Scientist: The target is an SCP2 sterol-binding domain-containing protein from a Saprospiraceae bacterium, and the binder is a 76-residue minibinder.

Target sequence: MTVKEFLNNLPNRVEPEALAGKESLFHFEISGEDGGDYTVKIADNQIEVMDGLVGDAKCTVKAKSKNFLKVINGETKAMMAVMMGKVKISNLSEMMEFAKYLGF

Starting binder sequence: DEELLLAYNPIVNNDKPSKSAFDKFEKVLKKYPDPAYDELKKAVKKGKKAGDKKEVKKAYIKLYKKQNGEPDDDDD

Structure prediction before any mutation:
């Protein structure tokens, strides 16, 4: 499973009612093989995923693709990856609020 | 512990963390009198003096592993 495939599946993992009243915008800057830049917008009871860095992010996630995939596959605990600096999160409070919708 | 992790994040995400970032982390650590935190408290003082995250990162990961087990220990 690639980073793009994982992120594009996020809208299918969340019931619209769970997102009521929630708004945020995340940038994912994933380096390395099969990486890329992505935007995940949470608004209007939905998650929208876009290629590239669109709009003004409340939180930016930076990681190498291998490290990112290890976290979402459950091979590395998200907390450990953050503490090691393998996944860099610019706004950890925002990430904690939305973690379950983003697969963390 | 959420408050501790939030104060740590600016340290690990910067190559040259500010003295203020270390001071904020140390202030939060004072809320933790348990001797298990002594090594991390020492590491914060060393890191602030050196302007370097390495000692704090090493000590915090060690503490986390002790409190939660090694990540590999939970591979059931």
């Amino acid at each position: 499973m690639t980073v793009k495939e994982f992120l594009n599946n996020l809208p299918n993992r969340v019931e619209p009612e769970a997102l009521a009243g929630k708004e945020s915008l995340f940038h994912f800057e994933i380096s390395g093989e099969d990486g890329g830049d992505y935007t995940v917008k949470i608004a209007d009871n939905q998650i929208e995923v876009m290629d590239g860095l669109v709009g003004d992010a409340k939180c930016t996630v930076k990681a190498k693709s291998k490290n990112f995939l290890k976290v979402i596959n459950g091979e590395t605990k998200a907390m450990m990856a953050v503490m090691m600096g393998k996944v860099k999160i610019s706004n950890l409070s925002e990430m904690m609020e939305f973690a379950k919708y983003l697969g963390f | 512990d959420e408050e501790l992790l939030l104060a740590y994040n600016p340290i690990v995400n910067n190559d040259k963390p500010s003295k203020s970032a270390f001071d904020k982390f140390e202030k939060v650590l004072k809320k933790y009198p348990d001797p298990a935190y002594d090594e991390l408290k020492k590491a914060v003082k060393k890191g602030k003096k050196a302007g370097d995250k390495k000692e704090v990162k090493k000590a915090y990961i060690k503490l986390y592993k002790k409190q939660n087990g090694e990540p590999d220990d939970d591979d059931d």

What is the site like?

Colleague: It is rich in methionine. Target M79, M80, M83, M84, L92 and M96 form a nonpolar helical surface beside a loop carrying K88 and I89. The binder covers it with helices 1 and 4, and binder Y8, N9 and K57 hydrogen-bond to the backbone of target M83, I89 and M84, respectively. All structures and binding outcomes here are predictions about the interface, with no experiment behind them. Each step mutates the best binder so far, the parent sequence, and is compared with it.

Scientist: What happens with V12H+K57Y, in helices 1 and 4?

Colleague: The variant is much less likely to bind, by the model. Binder V12 grazes target V82 through G85 in the parent sequence, while K57 lies against target M84 and bonds to its backbone. The variant has no reliable placement, so its contacts are unknown and neither mutation can be singled out.

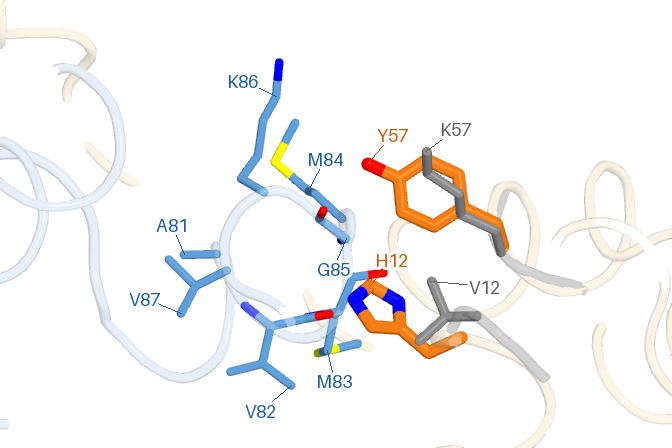
V12H+K57Y is overlaid on the parent pose near target A81 through V87, with old side chains gray, new ones orange and target residues blue. Only one of the repeated predictions is pictured each time, with dashes for its possible hydrogen bonds; the text follows the consensus of the predictions, so the two can differ.

Scientist: And L5M+N13E, both in helix 1?

Colleague: The model finds binding about as likely, so the parent sequence stays. Binder M5 trades leucine's contact with target M96 for V82 and M83, and E13 extends from target K88 to I89 and S90. Binder D15 gains a salt bridge to target K88, but K57 loses its backbone bond. The gains and losses may cancel.

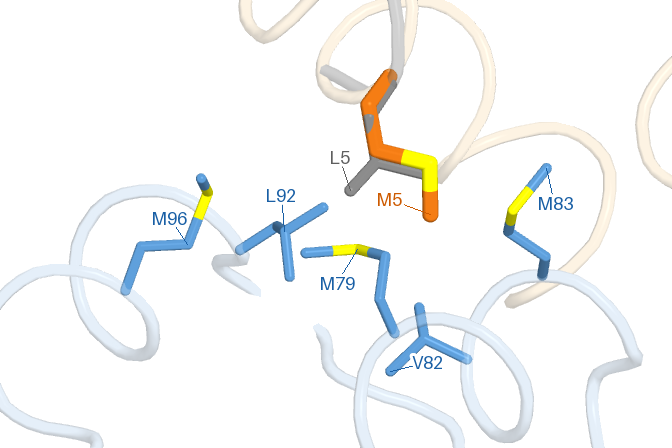
L5M is shown with target M79, V82, M83, L92 and M96.

Scientist: What about I61V+D75Y, in helix 4 and the tail?

Colleague: This one is more likely to bind, by the model, and becomes the parent sequence. The smaller valine keeps isoleucine's contacts with target M83 and M84 but gives up M80. Binder position 75 has no lasting contact before or after, so the contacts don't explain the gain.

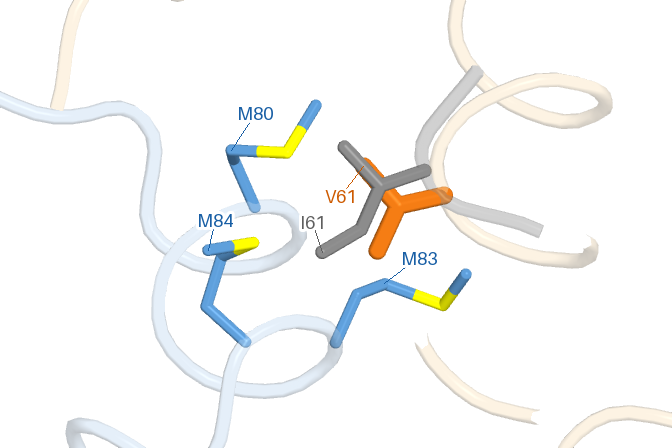
I61V is shown with target M80, M83 and M84.

Scientist: How does K65L+D73Q fare, again in helix 4 and the tail?

Colleague: The predicted chance of binding is essentially unchanged, and neither mutation is kept. Leucine rests on target M80 as lysine does, suggesting that this contact relies on hydrocarbon more than charge. Binder position 73 stays off the target either way.

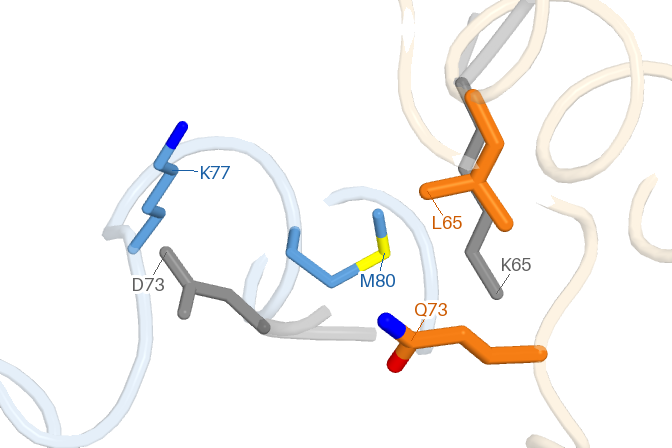
K65L+D73Q appears beside target K77 and M80.

Scientist: And K65W+E70N, in the same region?

Colleague: By the model, binding becomes less likely. Despite its size, tryptophan only brushes target M80, where lysine packs. Binder E70 forms a salt bridge with target K77, whereas the neutral asparagine finds no regular partner. Either loss could matter.

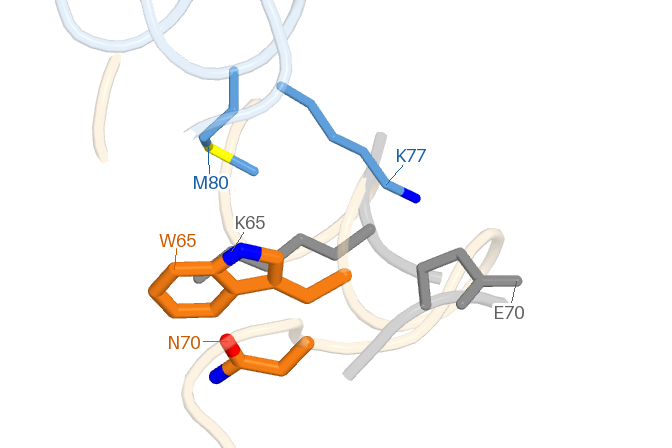
K65W+E70N is drawn with target K77 and M80.

Scientist: What does L5A+D74Q do, in helix 1 and the tail?

Colleague: It makes binding less likely in the model. Binder L5 lies against target M83 and M96, while alanine just skims L92 and M96. Binder N13 also leaves target K88. Since binder position 74 has no stable contact in either form, the shortened nonpolar side chain is the likelier cause.

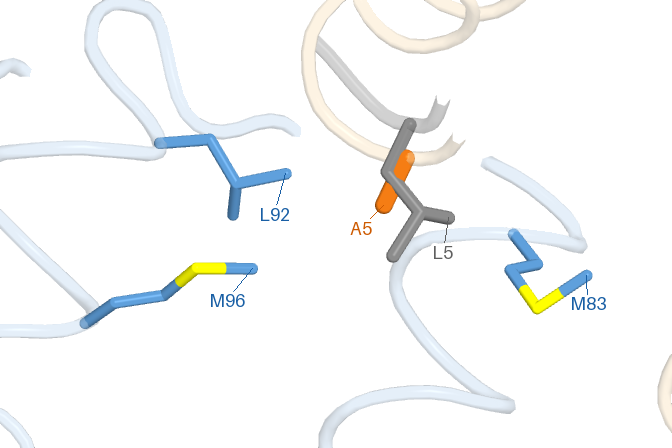
L5A is shown with target M83, L92 and M96.

Scientist: What about L5R+Y8A, both in helix 1?

Colleague: The model makes that pair much less likely to bind, and gives no dependable bound structure. Arginine puts a charge where leucine meets target M83 and M96, and alanine removes both the ring and the hydroxyl that binder Y8 offers target M83. Both seem poorly suited to this surface, but their effects can't be separated.

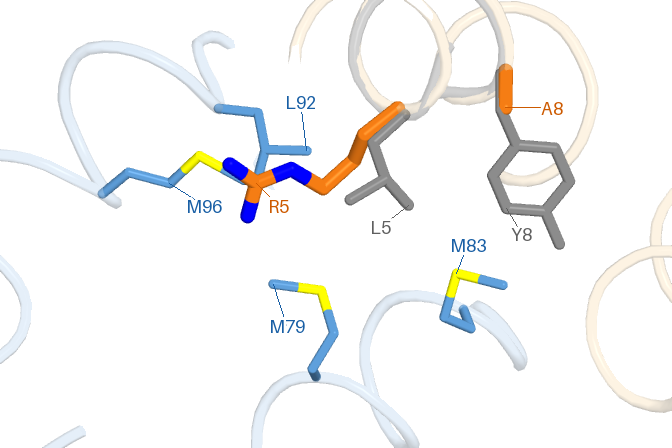
L5R+Y8A is overlaid on the parent pose near target M79, M83, L92 and M96.

Scientist: And N9W+K65Y, in helices 1 and 4?

Colleague: Binding is far less likely, by the model. In the parent sequence, binder N9 bonds to the backbone of target I89 and touches L92, while binder K65 meets target M80. Tryptophan may be too bulky to replace a small amide so near the backbone, though the variant's placement is too uncertain to tell.

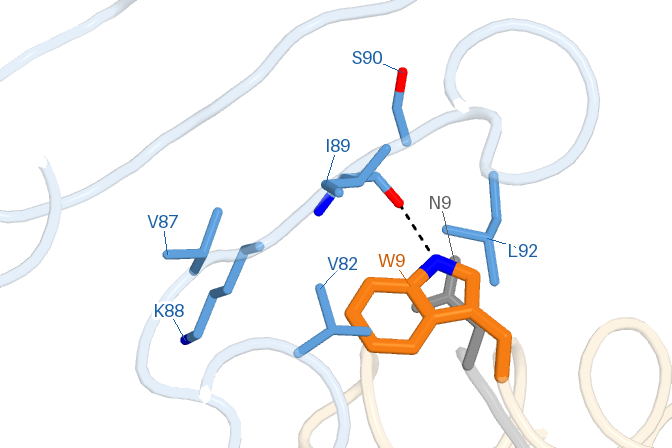
N9W is shown with target V82, V87, K88, I89, S90 and L92.

Scientist: What comes of L6F+Y64F, on those same helices?

Colleague: It is about as likely to bind as the parent sequence, by the model, and isn't carried forward. Binder F6 adds target S93 and M96 to leucine's contact with L92. Binder F64 covers target M79, M80 and M83 just as tyrosine does, so that hydroxyl looks dispensable. The salt bridge from binder E70 to target K77 disappears, perhaps offsetting the added packing.

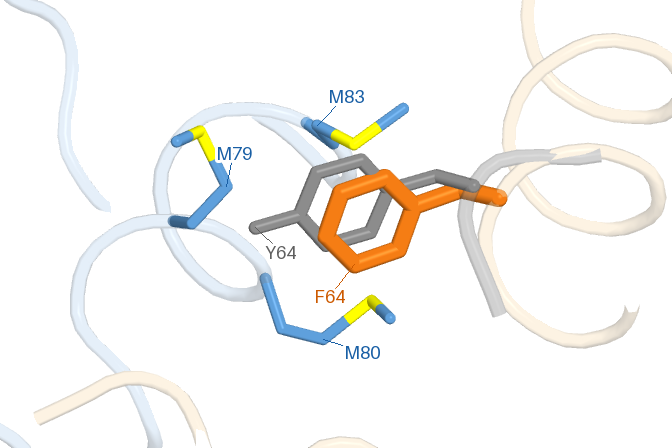
Y64F appears with target M79, M80 and M83.

Scientist: How about V12I+K57Y?

Colleague: The model rates it much less likely to bind. Isoleucine sits more firmly on target M83 and M84 than valine does. Binder Y57 still touches target M84 but lacks lysine's backbone bond. K57Y also features in the first step, which casts suspicion on it, although binder V12 changes both times.

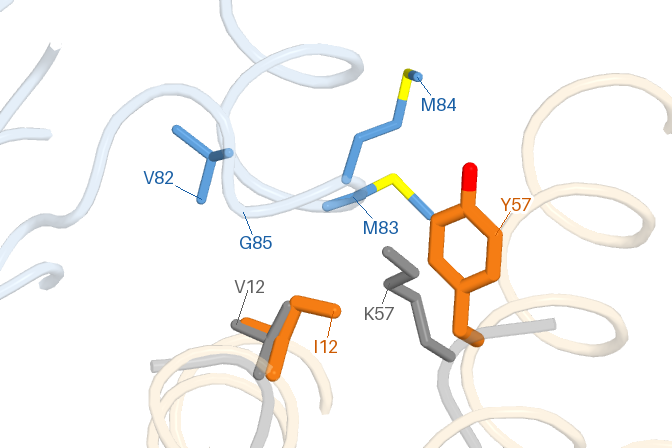
V12I+K57Y is shown with target V82, M83, M84 and G85.

Scientist: What about D52S+E70I, in a loop and the tail?

Colleague: The variant is much more likely to bind, by the model, and becomes the parent sequence. Binder I70 replaces the salt bridge with packing against target K77 and M80. Binder Y75 now settles against target T76 and K77 and bonds to the K77 backbone. A nonpolar side chain plausibly helps seat the tail, since lysine has a long hydrocarbon stem to pack against. Binder position 52 stays off the target, but D52S may still contribute.

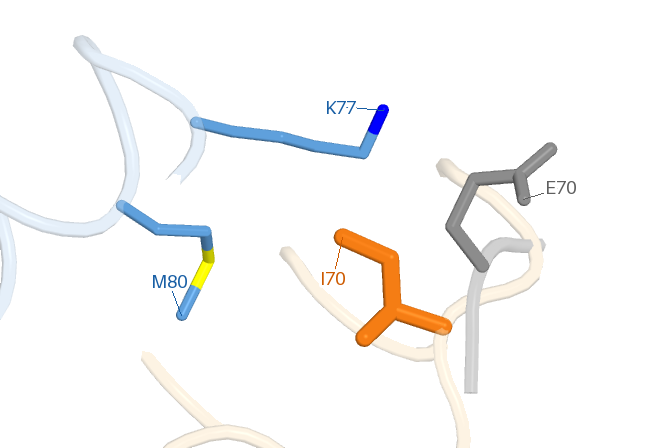
E70I is drawn with target K77 and M80.

Scientist: And N13W+Y75Q, in helix 1 and the tail?

Colleague: Predicted binding becomes far less likely. Tryptophan spreads over target T60, K62 and K88 through S90, but lacks the bond that binder N13 now makes to the target I89 backbone. Glutamine gives up tyrosine's hold on target T76, K77 and M80, and binder I70 leaves M80 too. Target K88 gains a salt bridge with binder D15 but also has the like-charged binder K53 nearby. The new contacts apparently don't repay the losses.

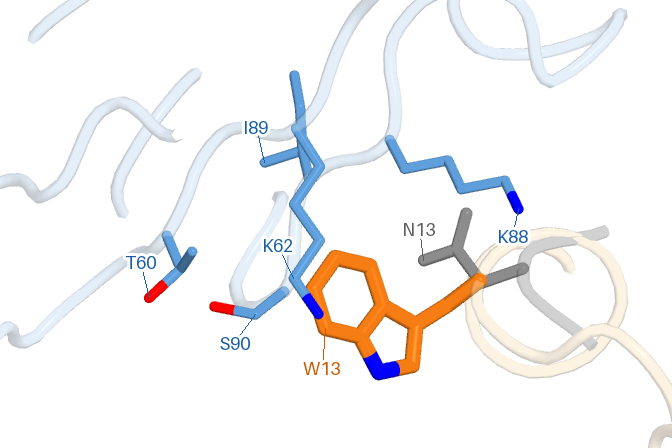
N13W is shown with target T60, K62, K88, I89 and S90.

Scientist: What does Y8F+I70L do?

Colleague: It leaves the design much less likely to bind, by the model. Phenylalanine still meets target M83 but has no hydroxyl for the backbone bond, and leucine keeps target K77 while losing M80. Binder K57 loses its backbone bond and Y75 its packing on target K77, although binder L5 and V61 gain contacts. Even conservative mutations can shift an interface, and either could be responsible here.

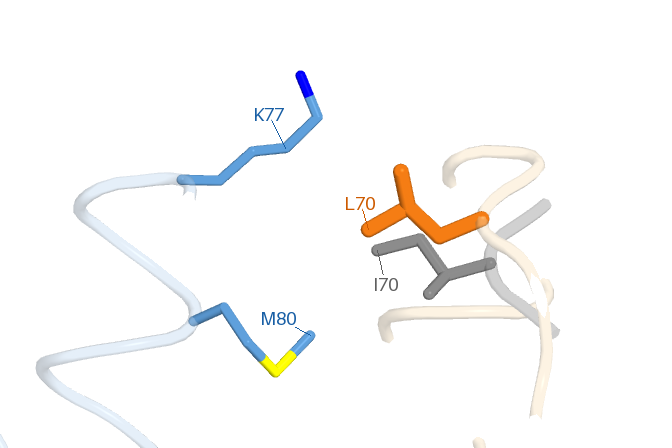
I70L appears beside target K77 and M80.

Scientist: How does K57F+D76L fare, in helix 4 and at the tail's tip?

Colleague: The model finds it far less likely to bind, with no trustworthy placement. Phenylalanine cannot supply lysine's hydrogen bond to target M84, a residue that binder D76 only grazes. That points tentatively to K57F.

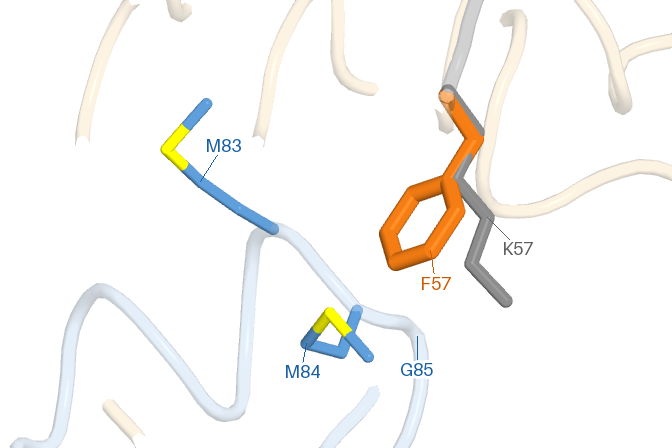
K57F is overlaid on the parent pose near target M83, M84 and G85.

Scientist: And K57S+Y75F?

Colleague: That pair is less likely to bind, by the model. The short serine loses lysine's contacts with target M84 and merely brushes M83. Binder F75 touches target E75 and T76, without tyrosine's packing on K77 and M80 or its backbone bond. Lysine's reach and tyrosine's hydroxyl may both matter.

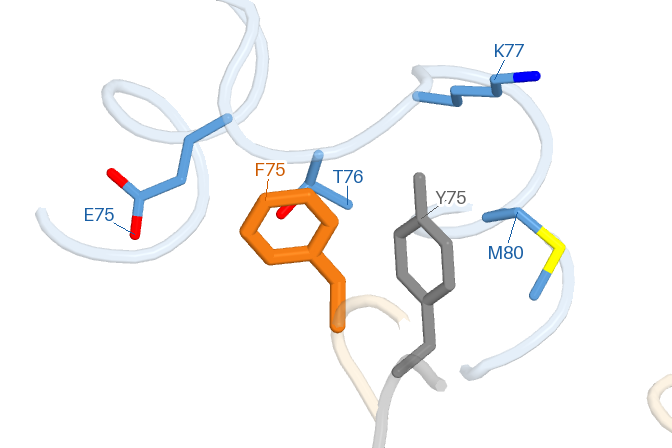
Binder Y75F is shown with target E75, T76, K77 and M80.

Scientist: What about Y64L+K65I, neighbours in helix 4?

Colleague: By the model, binding is much less likely. Leucine retains target M83 but loses the ring's contacts with M79 and M80, and isoleucine drops lysine's contact with M80. Binder Y75 also releases target K77, while binder L5 picks up target M79 and L92. Poorer coverage around target M80 may unsettle the tail.

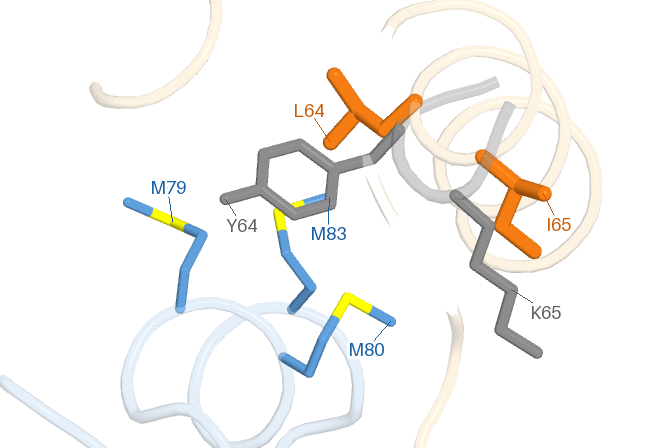
Y64L+K65I is drawn with target M79, M80 and M83.

Scientist: What happens with Y64F+Y75I?

Colleague: The prediction is that it is less likely to bind. Binder F64 preserves the packing on target M79, M80 and M83, but I75 holds none of tyrosine's contacts, and binder N13 loses its bond to target I89. Since Y64F is tolerated alongside L6F, Y75I is the likelier cause.

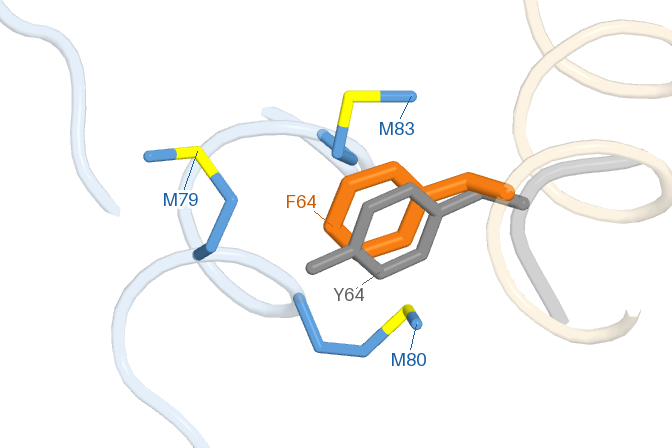
Y64F is shown against target M79, M80 and M83.

Scientist: And V12L+Y75V?

Colleague: This variant is far less likely to bind in the model. Leucine turns valine's light touch into packing on target M83 and G85, but binder N13 leaves target K88. Binder V75 keeps nothing of tyrosine's grip on target T76, K77 and M80. Losing that anchor probably hurts, and extra bulk at binder position 12 may add to the cost.

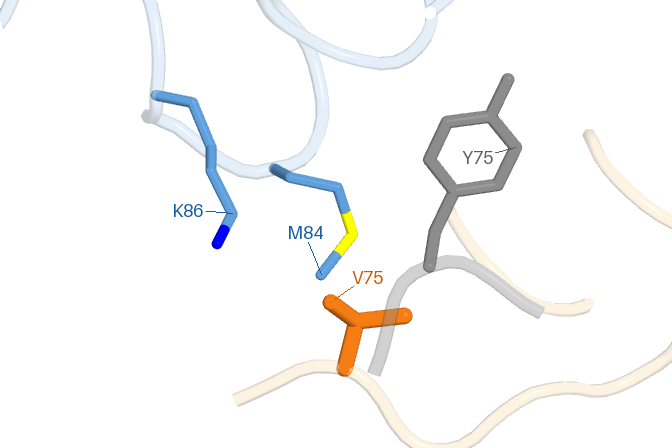
Y75V is shown near target M84 and K86, with the parent binder overlaid on the variant's pose.

Scientist: How about V61F+D76S, in helix 4 and the tail?

Colleague: The model judges it much less likely to bind. Phenylalanine adds target M80 and M84 to valine's contact with M83, and serine loses aspartate's faint touch on M84. Meanwhile binder L5, I70 and Y75 come off target M83, K77 and T76, respectively. The ring may make room for itself at the expense of packing elsewhere.

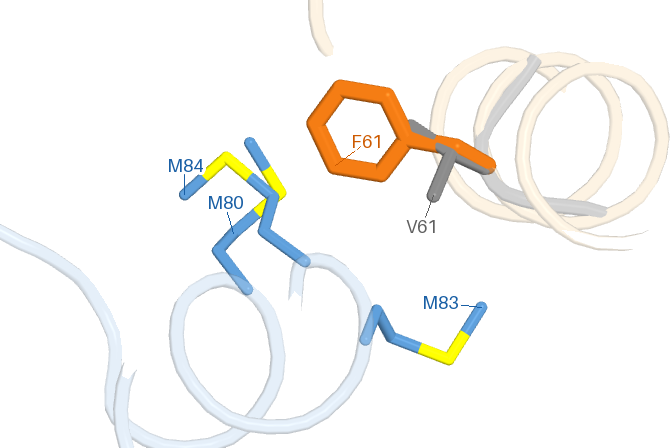
V61F appears with target M80, M83 and M84.

Scientist: Which design is best overall?

Colleague: The one carrying D52S+I61V+E70I+D75Y, which is much more likely to bind than the starting design, by the model, and has a confidently predicted interface.

Its sequence is: DEELLLAYNPIVNNDKPSKSAFDKFEKVLKKYPDPAYDELKKAVKKGKKAGSKKEVKKAYVKLYKKQNGIPDDDYD

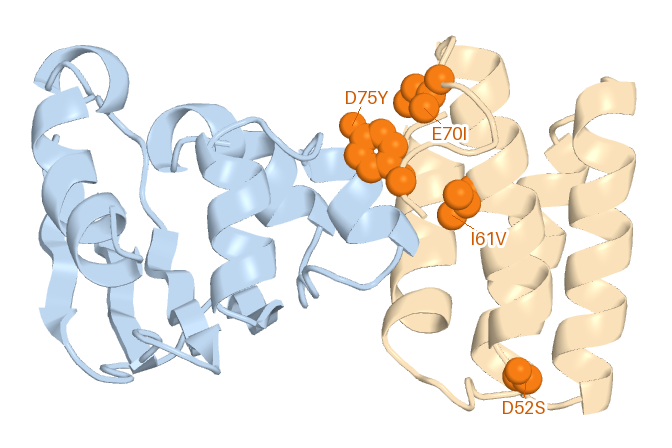
The whole final complex is shown with the target pale blue, the binder pale orange and the side chains that differ from the start as orange spheres.

Scientist: So what does this target want from a binder?

Colleague: The predictions favor nonpolar cover for its methionines, together with hydrogen bonds to its backbone. On the binder, that cover comes from a sizeable nonpolar side chain at positions 5 and 6, a compact valine at 61, an aromatic ring at 64, and lysine or leucine at 65. Binder Y8 bonds to target M83, N9 and N13 to target I89, and K57 to target M84. In the tail, the favored pairing is isoleucine at 70 and tyrosine at 75, both lying on target K77 and M80, with the tyrosine adding its own backbone bond.

They disfavor removing the hydroxyl from binder Y8 or Y75, replacing K57, shrinking L5 or making it charged, and adding bulk at positions 9, 12 and 61 or tryptophan at 13. Because the mutations come in pairs, these preferences are inferences. Across the steps, the predictions favor keeping the backbone bonds and the seated tail over gaining extra packing at a single position.